# Antibody substitutions against a cyanobacterial DUF2949 protein

The target, a DUF2949 domain-containing protein from Cyanophyceae: MTSPLLSRLVSFVQTEFGVSNEEVATAFHHHDSATQLPMILWQYGFITTPQLDALFAWLERARFRSVEG

The starting antibody Fv: VH: QVQLVQSGAEVKKPGASVKVSCKAFGYTFTGYLIHWVRQAPGQGLEWVGWIHIGLDYTNYAQKFQGRVTMTRDTSISTAYMELSRLRSDDTAVYYCARHEFGKFYEDIWGQGTMVTVSS VL: DIQMTQSPSSVSASVGDRVTIACRASESVSNYLNWYQQRPGKAPQLLIYAASTLQSGVPSRFSGSGSGTDFTLTINSLQPEDFATYYCQQFVYHPPTFGGGTKLEIK

Modelled complex:
């Protein structure tokens, strides 16, 4: 598990989309939250589809940078 | 040319499982999501779920949670939907449809796979 | 779930007529509203996305309008190949949902 990536993802959705601490906590109660967090946030309505697509783009950059790095 | 080609029709008994395939041609498979949408005879369209091919994220409509699994094999550009514990009201045509990142629509649809559940 | 209500459920019209189909969302979907055409025995095909943007290759006789909760698909100068069922879809919130469909029959 890359805790730094998960932490950065949480920071991104809170900073860019305004996802609250309570919403993040709710999503983390889902048993597969560490691997499916973007879809869980969307499923609970905490982010919209356009925000989810932006998050996918962010994740692709973050994975690519990790591979290079 | 861009297309999605689905596996052939299936006839199943209640309680069985079905796995439908959707093979992609003519584009970079990992750059897209695949939706699964079904249509019961004479009825409208119903979203079943989707899979992000590149990141392998999935999400399902609530009524299918626990019964549906969406997977993919990127080496053969193929997405799959498996539906378990079939019942007669699962009888429908199942479509796969492509979704390009940053777009909010399904632009290319497979031809559909008829799944008939009968005793 | 956001409920999408289409009206009418069916319409009969003549070649050359103008046909208007309505779609109403139970909550605002901004402009994230799509229209699909489904000919008998075929898969759906995208006609319009973002409420009013025509997909590539769609004839200009099709147009879409609306924002928020109320949307309209208009077909000007109806052609025989327009015999189909039309579905609206919202795609901004989980789960994506479709309208019940409008069946267009050519007299």
């Amino acid at each position: 598990m890359t805790s730094p990536l998960l932490s950065r993802l949480v920071s991104f959705v809170q900073t860019e989309f305004g996802v609250s601490n309570e919403e993040v906590a709710t999503a983390f109660h889902h048993h597969d939250s560490a691997t499916q967090l973007p879809m869980i946030l969307w499923q609970y309505g905490f982010i919209t589809t356009p925000q989810l697509d932006a998050l996918f783009a962010w994740l692709e950059r973050a994975r690519f940078r990790s591979v290079e790095g | 040319q861009v297309q999605l080609v689905q596996s052939g029709a299936e006839v199943k008994k209640p309680g069985a499982s079905v796995k439908v395939s959707c093979k992609a041609f003519g584009y970079t498979f990992t750059g897209y999501l695949i939706h699964w949408v079904r249509q019961a005879p004479g009825q409208g369209l119903e979203w079943v779920g989707w899979i992000h091919i590149g990141l392998d994220y999935t999400n399902y409509a609530q009524k299918f949670q626990g019964r549906v699994t969406m997977t993919r094999d990127t080496s053969i550009s193929t997405a799959y939907m498996e539906l378990s514990r079939l019942r007669s009201d699962d009888t429908a045509v199942y479509y796969c449809a492509r979704h390009e990142f940053g777009k909010f629509y399904e632009d290319i649809w497979g031809q559909g796979t008829m799944v008939t559940v009968s005793s | 779930d956001i409920q999408m209500t289409q009206s009418p459920s069916s319409v009969s019209a003549s070649v050359g007529d103008r046909v208007t189909i309505a779609c109403r969302a139970s909550e605002s979907v901004s402009n994230y509203l799509n229209w699909y055409q489904q000919r008998p025995g075929k898969a759906p095909q995208l006609l319009i996305y973002a409420a009013s943007t025509l997909q590539s290759g769609v004839p200009s006789r099709f147009s879409g309008s609306g924002s928020g909760t109320d949307f309209t698909l208009t077909i000007n100068s109806l052609q025989p190949e327009d015999f189909a069922t039309y579905y609206c879809q919202q795609f901004v919130y989980h789960p994506p949902t479709f309208g019940g469909g409008t069946k267009l029959e050519i007299k």

The site is mostly helical, with hydrophobic Pro38, Met39, Trp42, Phe56 and Leu59 alongside polar Gln36, Gln43, Thr49 and Asp53. All structures and binding outcomes here are computed predictions, not experimental measurements.

Antibody residues are marked VH or VL and numbered sequentially along each chain; unmarked residues belong to the target. Each mutant is compared with the parent, the best design so far.

## VH p.Asn59Pro and VL p.Tyr32His

VH Asn59 touches Met39 and Trp42 and hydrogen-bonds to Gln43, while VL Tyr32 rests on Pro50. What do proline and histidine do here?

Together they are predicted to weaken binding. No reliable pose emerges, though proline's inability to donate a hydrogen bond may contribute.

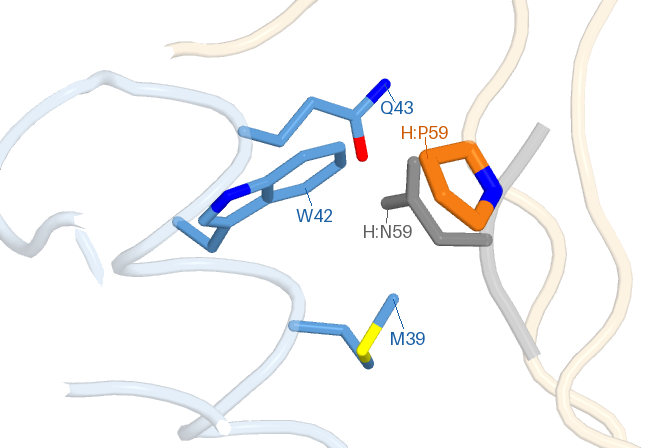
VH p.Asn59Pro with Met39, Trp42 and Gln43, showing the old side chain in gray, the new in orange and target residues in blue. Here and below, any dashes link polar atoms that lie close in one sampled model; the description keeps to bonds found in a majority of the models.

## VH p.His52Asn and VH p.Thr58Trp

VH His52 meets Phe56, and the VH Thr58 backbone hydrogen-bonds to Gln36. How do asparagine and tryptophan fare?

Predicted binding weakens, and the docking is uncertain. Either the lost ring or the added bulk could be responsible.

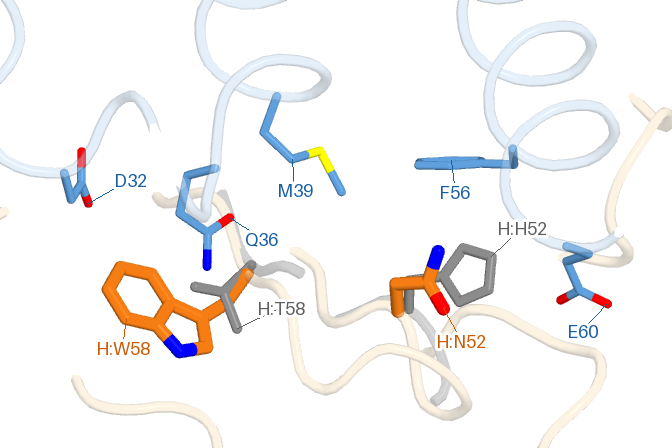
VH p.His52Asn and VH p.Thr58Trp laid onto the parent's pose, with Gln36 and Phe56.

## VH p.Tyr57Lys

In CDR-H2, VH Tyr57 lies against Thr35, Gln36, Pro38, Met39, Phe56 and Leu59. What happens with lysine?

Lysine is predicted to weaken binding greatly, leaving no trustworthy pose. A flexible, charged side chain probably suits this largely nonpolar patch poorly.

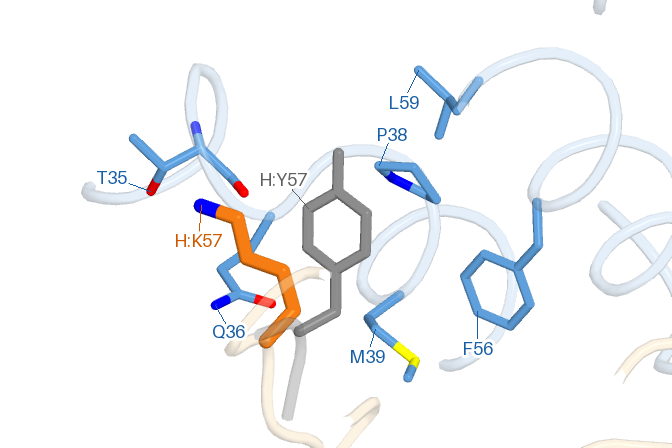
VH p.Tyr57Lys laid onto the parent's pose, with Pro38, Met39 and Phe56.

## VH p.Tyr57Phe and VH p.Thr58Met

What if that tyrosine loses its hydroxyl while VH Thr58, backbone-bonded to Gln36, becomes methionine?

The pair is predicted to strengthen binding, and this mutant becomes the parent. VH Phe57 exchanges Thr35 for Met1 and keeps its other partners, while VH Met58 retains the backbone bond. A less polar ring may suit the patch, but neither substitution can be credited alone.

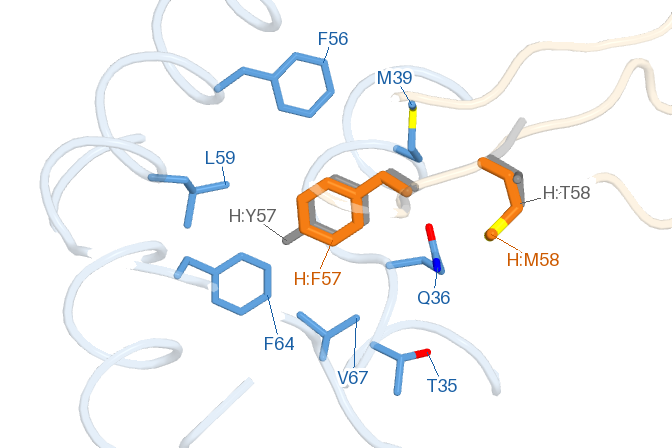
VH p.Tyr57Phe and VH p.Thr58Met with Gln36, Met39, Phe56 and Leu59.

## VH p.Asp56Ile and VL p.Phe91Leu

VH Asp56 grazes Gln36; VL Phe91 meets Thr49 through packing and a backbone hydrogen bond. How do isoleucine and leucine compare?

Predicted binding is about the same, so the parent stays. VH Ile56 gains a backbone bond to Gln36, while VL Leu91 keeps its bond but loses the packing. Gain and loss may cancel.

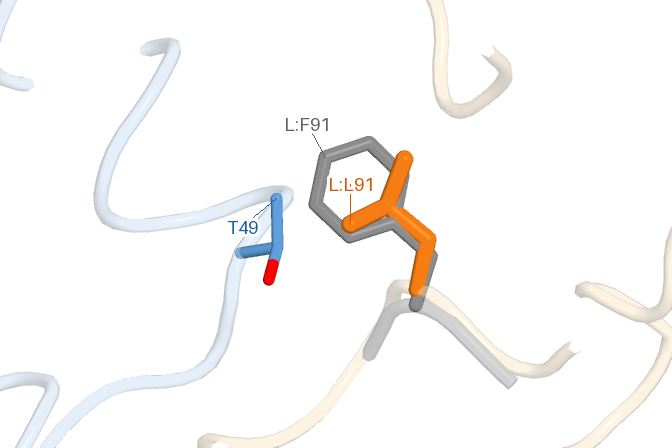
VL p.Phe91Leu with Thr49.

## VH p.Phe57Asp and VH p.Phe104His

VH Phe57 covers the nonpolar patch, and VH Phe104 in CDR-H3 touches Thr49, Pro50 and Asp53. What follows from aspartate and histidine?

These substitutions are predicted to weaken binding. The antibody docks differently: VH Asp57 touches and hydrogen-bonds to His30, while VH His104 touches Thr49 and bonds to Asp53. The cost of burying a carboxylate may drive the shift.

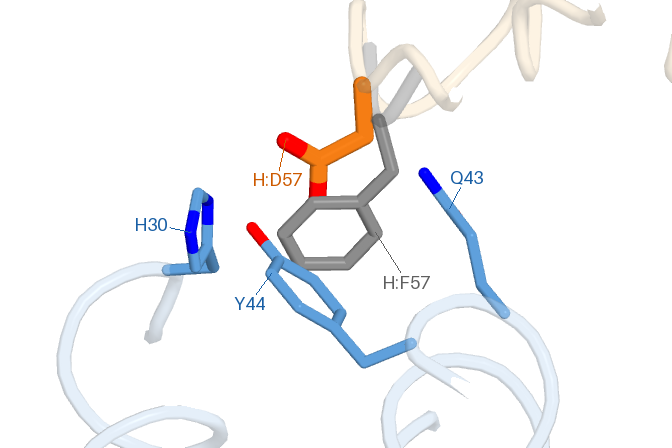
VH p.Phe57Asp with His30, Gln43 and Tyr44, the parent laid onto the new pose.

## VL p.His94Thr

VL His94 in CDR-L3 sits against Trp42 and Gln43. What does threonine do there?

Modelled binding weakens sharply, and the antibody cannot be placed with confidence. Threonine may be too short to replace the ring against Trp42.

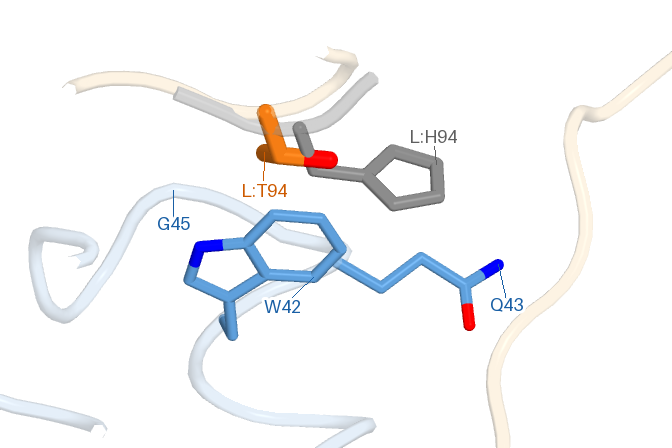
VL p.His94Thr with Trp42, Gln43 and Gly45.

## VH p.Phe57Ile

VH Phe57 touches Met1, Gln36, Pro38, Met39, Phe56 and Leu59. How does isoleucine, also hydrophobic, compare?

It is predicted to weaken binding greatly. VH Ile57 reaches only Thr35, Met39 and Phe56, and VH Met58 loses its bond to Gln36. The patch seems to need a flat ring's shape as well as hydrophobicity.

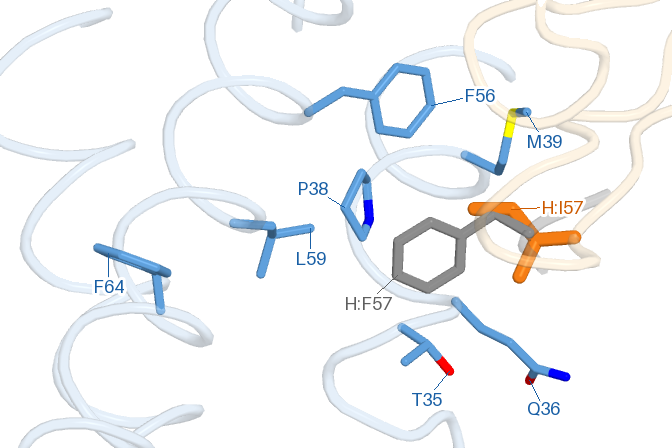
VH p.Phe57Ile with Thr35, Gln36, Met39 and Phe56.

## VH p.Phe101Ile and VL p.His94Arg

VH Phe101 just brushes Asp53, while VL His94 contacts Trp42 and Gln43. What comes of isoleucine and arginine?

The prediction is weaker binding. VH Ile101 reaches Met39, and VL Arg94 trades histidine's packing for a hydrogen bond to the Gln43 backbone. VH Phe57 loses Gln36 and Met39, and VH Met58 loses its Gln36 bond, which probably outweighs the gains.

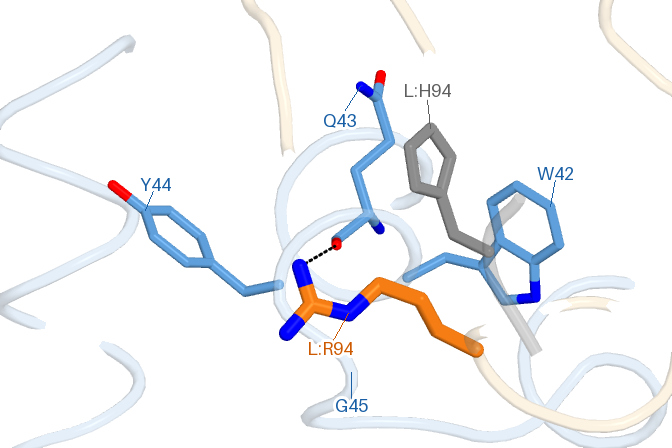
VL p.His94Arg with Trp42, Gln43 and Tyr44.

## VL p.His94Ile

What if isoleucine takes the place of VL His94 against Trp42 and Gln43?

Binding is predicted to weaken severely, with no dependable pose. Like threonine, isoleucine branches near the backbone and may fit poorly where a flat ring sat.

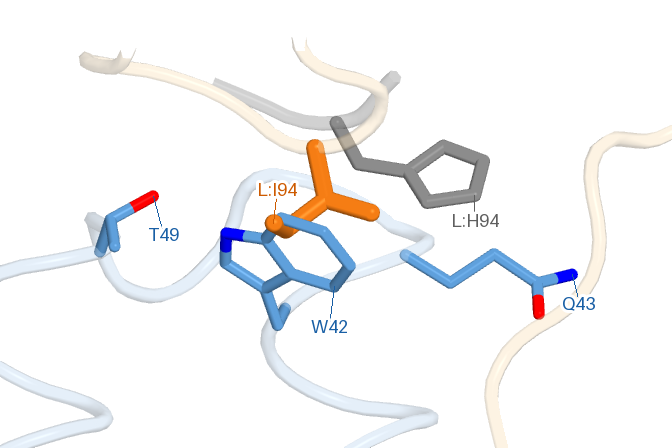
VL p.His94Ile laid onto the parent's pose, with Trp42, Gln43 and Thr49.

## VH p.Phe104Val and VL p.His94Phe

VH Phe104 spans Thr49, Pro50 and Asp53, and VL His94 meets Trp42 and Gln43. How do valine and phenylalanine perform?

They are predicted to weaken binding. VL Phe94 keeps both partners and VH Leu33 gains Phe56, but VH Val104 holds only Thr49. Lost CDR-H3 packing is a plausible cause, though the VL substitution may contribute.

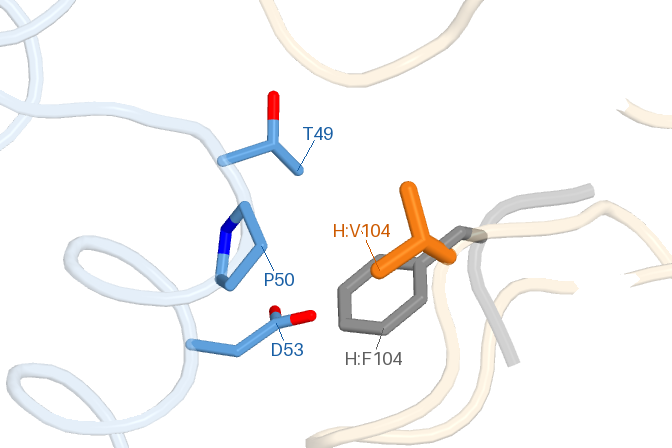
VH p.Phe104Val with Thr49, Pro50 and Asp53.

## VH p.Leu55Asp and VH p.Phe57Trp

VH Leu55 touches Phe56, Leu59 and Glu60, beside VH Phe57 on the nonpolar patch. What do aspartate and tryptophan bring?

Predicted binding weakens drastically, and no clear pose is found. Aspartate may repel Glu60, tryptophan may be too large, or both.

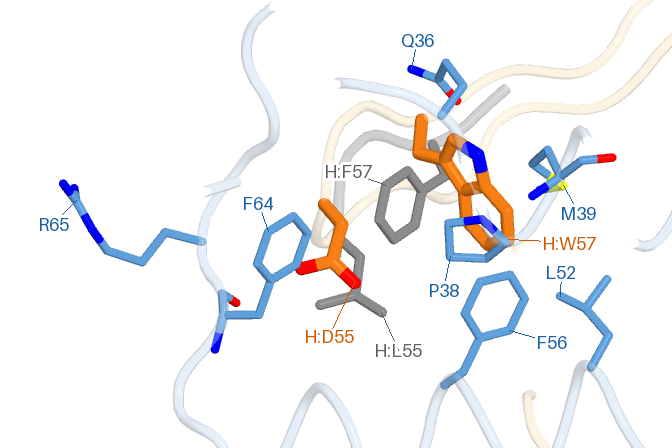
VH p.Leu55Asp and VH p.Phe57Trp laid onto the parent's pose, with Pro38, Met39 and Phe56.

## VL p.Val92Leu

VL Val92 touches Thr48 and hydrogen-bonds through its backbone to Thr49. What difference does leucine make?

Leucine is predicted to strengthen binding and is carried forward. It keeps those interactions and also reaches Pro50, so its extra length probably adds useful nonpolar contact.

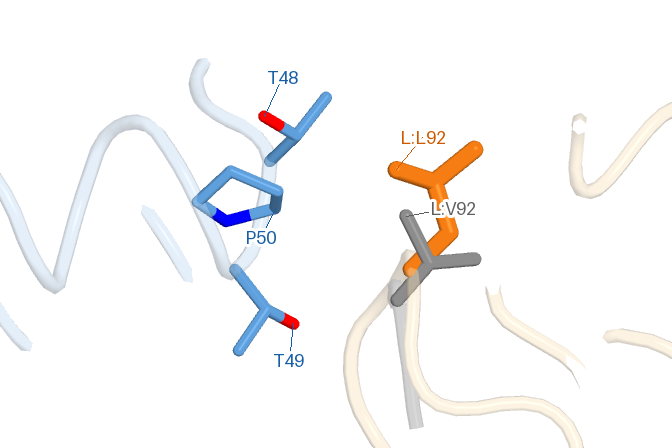
VL p.Val92Leu with Thr48, Thr49 and Pro50.

## VH p.Met58Ser

VH Met58 holds Gln36 by a backbone hydrogen bond. What happens with the smaller serine?

Predicted binding is essentially unchanged, and methionine stays. Serine makes the same bond, suggesting that methionine's side chain contributes little.

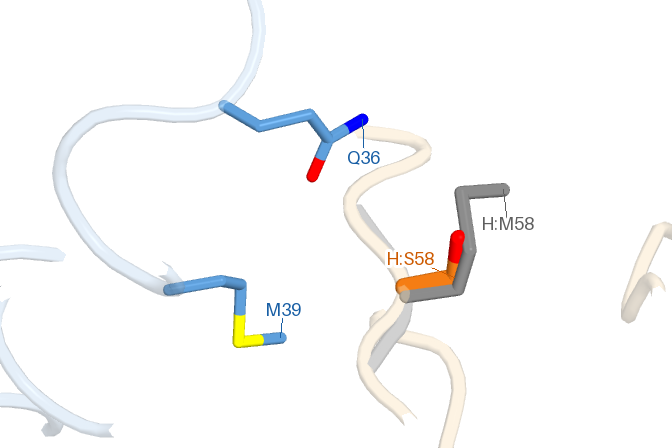
VH p.Met58Ser with Gln36 and Met39.

## VH p.Met58Tyr and VL p.Tyr93Arg

VH Met58 bonds to Gln36, and VL Tyr93 leans on Thr48. How do tyrosine and arginine fare in their places?

The combination is predicted to strengthen binding, making this mutant the parent. VH Tyr58 keeps the backbone bond and adds packing against Gln36; VL Arg93 leaves Thr48 and hydrogen-bonds to the Gly45 backbone. Either or both could explain the gain.

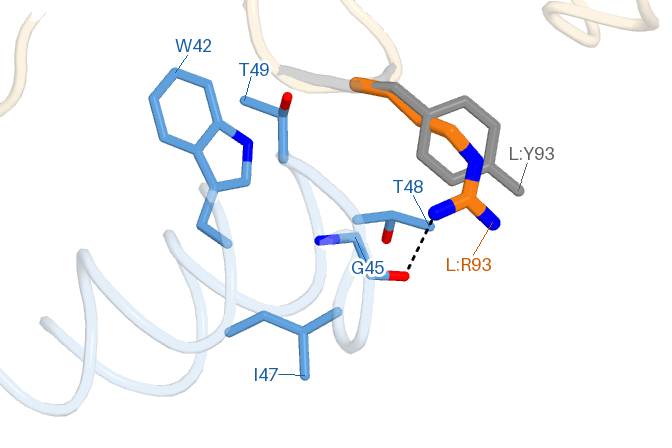
VL p.Tyr93Arg with Gly45, Ile47 and Thr48.

## VL p.His94Ile beside VL Arg93

VL His94 still contacts Trp42 and Gln43. What does isoleucine do now that VL Leu92 and VL Arg93 precede it?

It is again predicted to weaken binding greatly, with the docking unresolved. The new neighbors apparently cannot make up for the missing histidine.

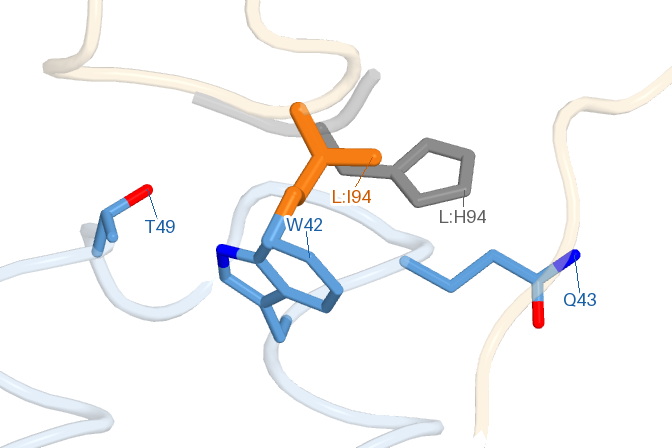
VL p.His94Ile with Trp42, Gln43 and Thr49.

## The final design and the target's preferences

The best design carries VH p.Tyr57Phe, VH p.Thr58Tyr, VL p.Val92Leu and VL p.Tyr93Arg, and its predicted binding is far stronger than the starting antibody's.

Its sequence: VH: QVQLVQSGAEVKKPGASVKVSCKAFGYTFTGYLIHWVRQAPGQGLEWVGWIHIGLDFYNYAQKFQGRVTMTRDTSISTAYMELSRLRSDDTAVYYCARHEFGKFYEDIWGQGTMVTVSS VL: DIQMTQSPSSVSASVGDRVTIACRASESVSNYLNWYQQRPGKAPQLLIYAASTLQSGVPSRFSGSGSGTDFTLTINSLQPEDFATYYCQQFLRHPPTFGGGTKLEIK

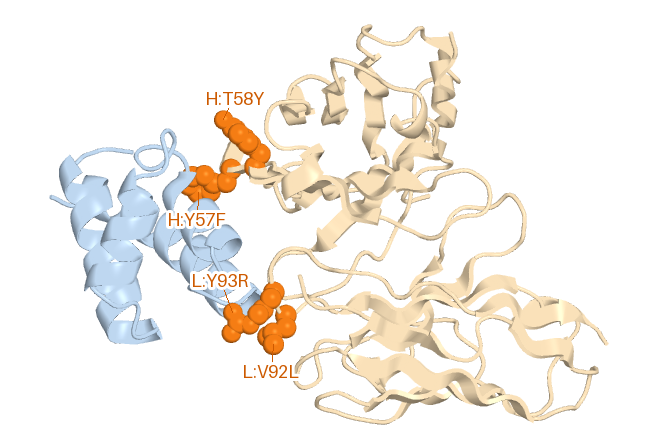
The final complex, target pale blue and antibody pale orange, with side chains that differ from the start as orange spheres.

The predictions most clearly favor a phenylalanine-sized ring at VH 57, over Pro38, Met39, Phe56 and Leu59, and histidine at VL 94 against Trp42, which VH Trp47, VH Trp50 and VL Pro96 also contact. At VL 92 they prefer leucine, which reaches Pro50 while its backbone bonds to Thr49.

On the less certain evidence of paired substitutions, they favor VH Tyr58 with VL Arg93, and keeping nonpolar VH Leu55, hydrogen-bonding VH Asn59 and aromatic VH Phe104. They disfavor charge or isoleucine at VH 57, threonine or isoleucine at VL 94, and changes that cost VH 58 its backbone bond to Gln36.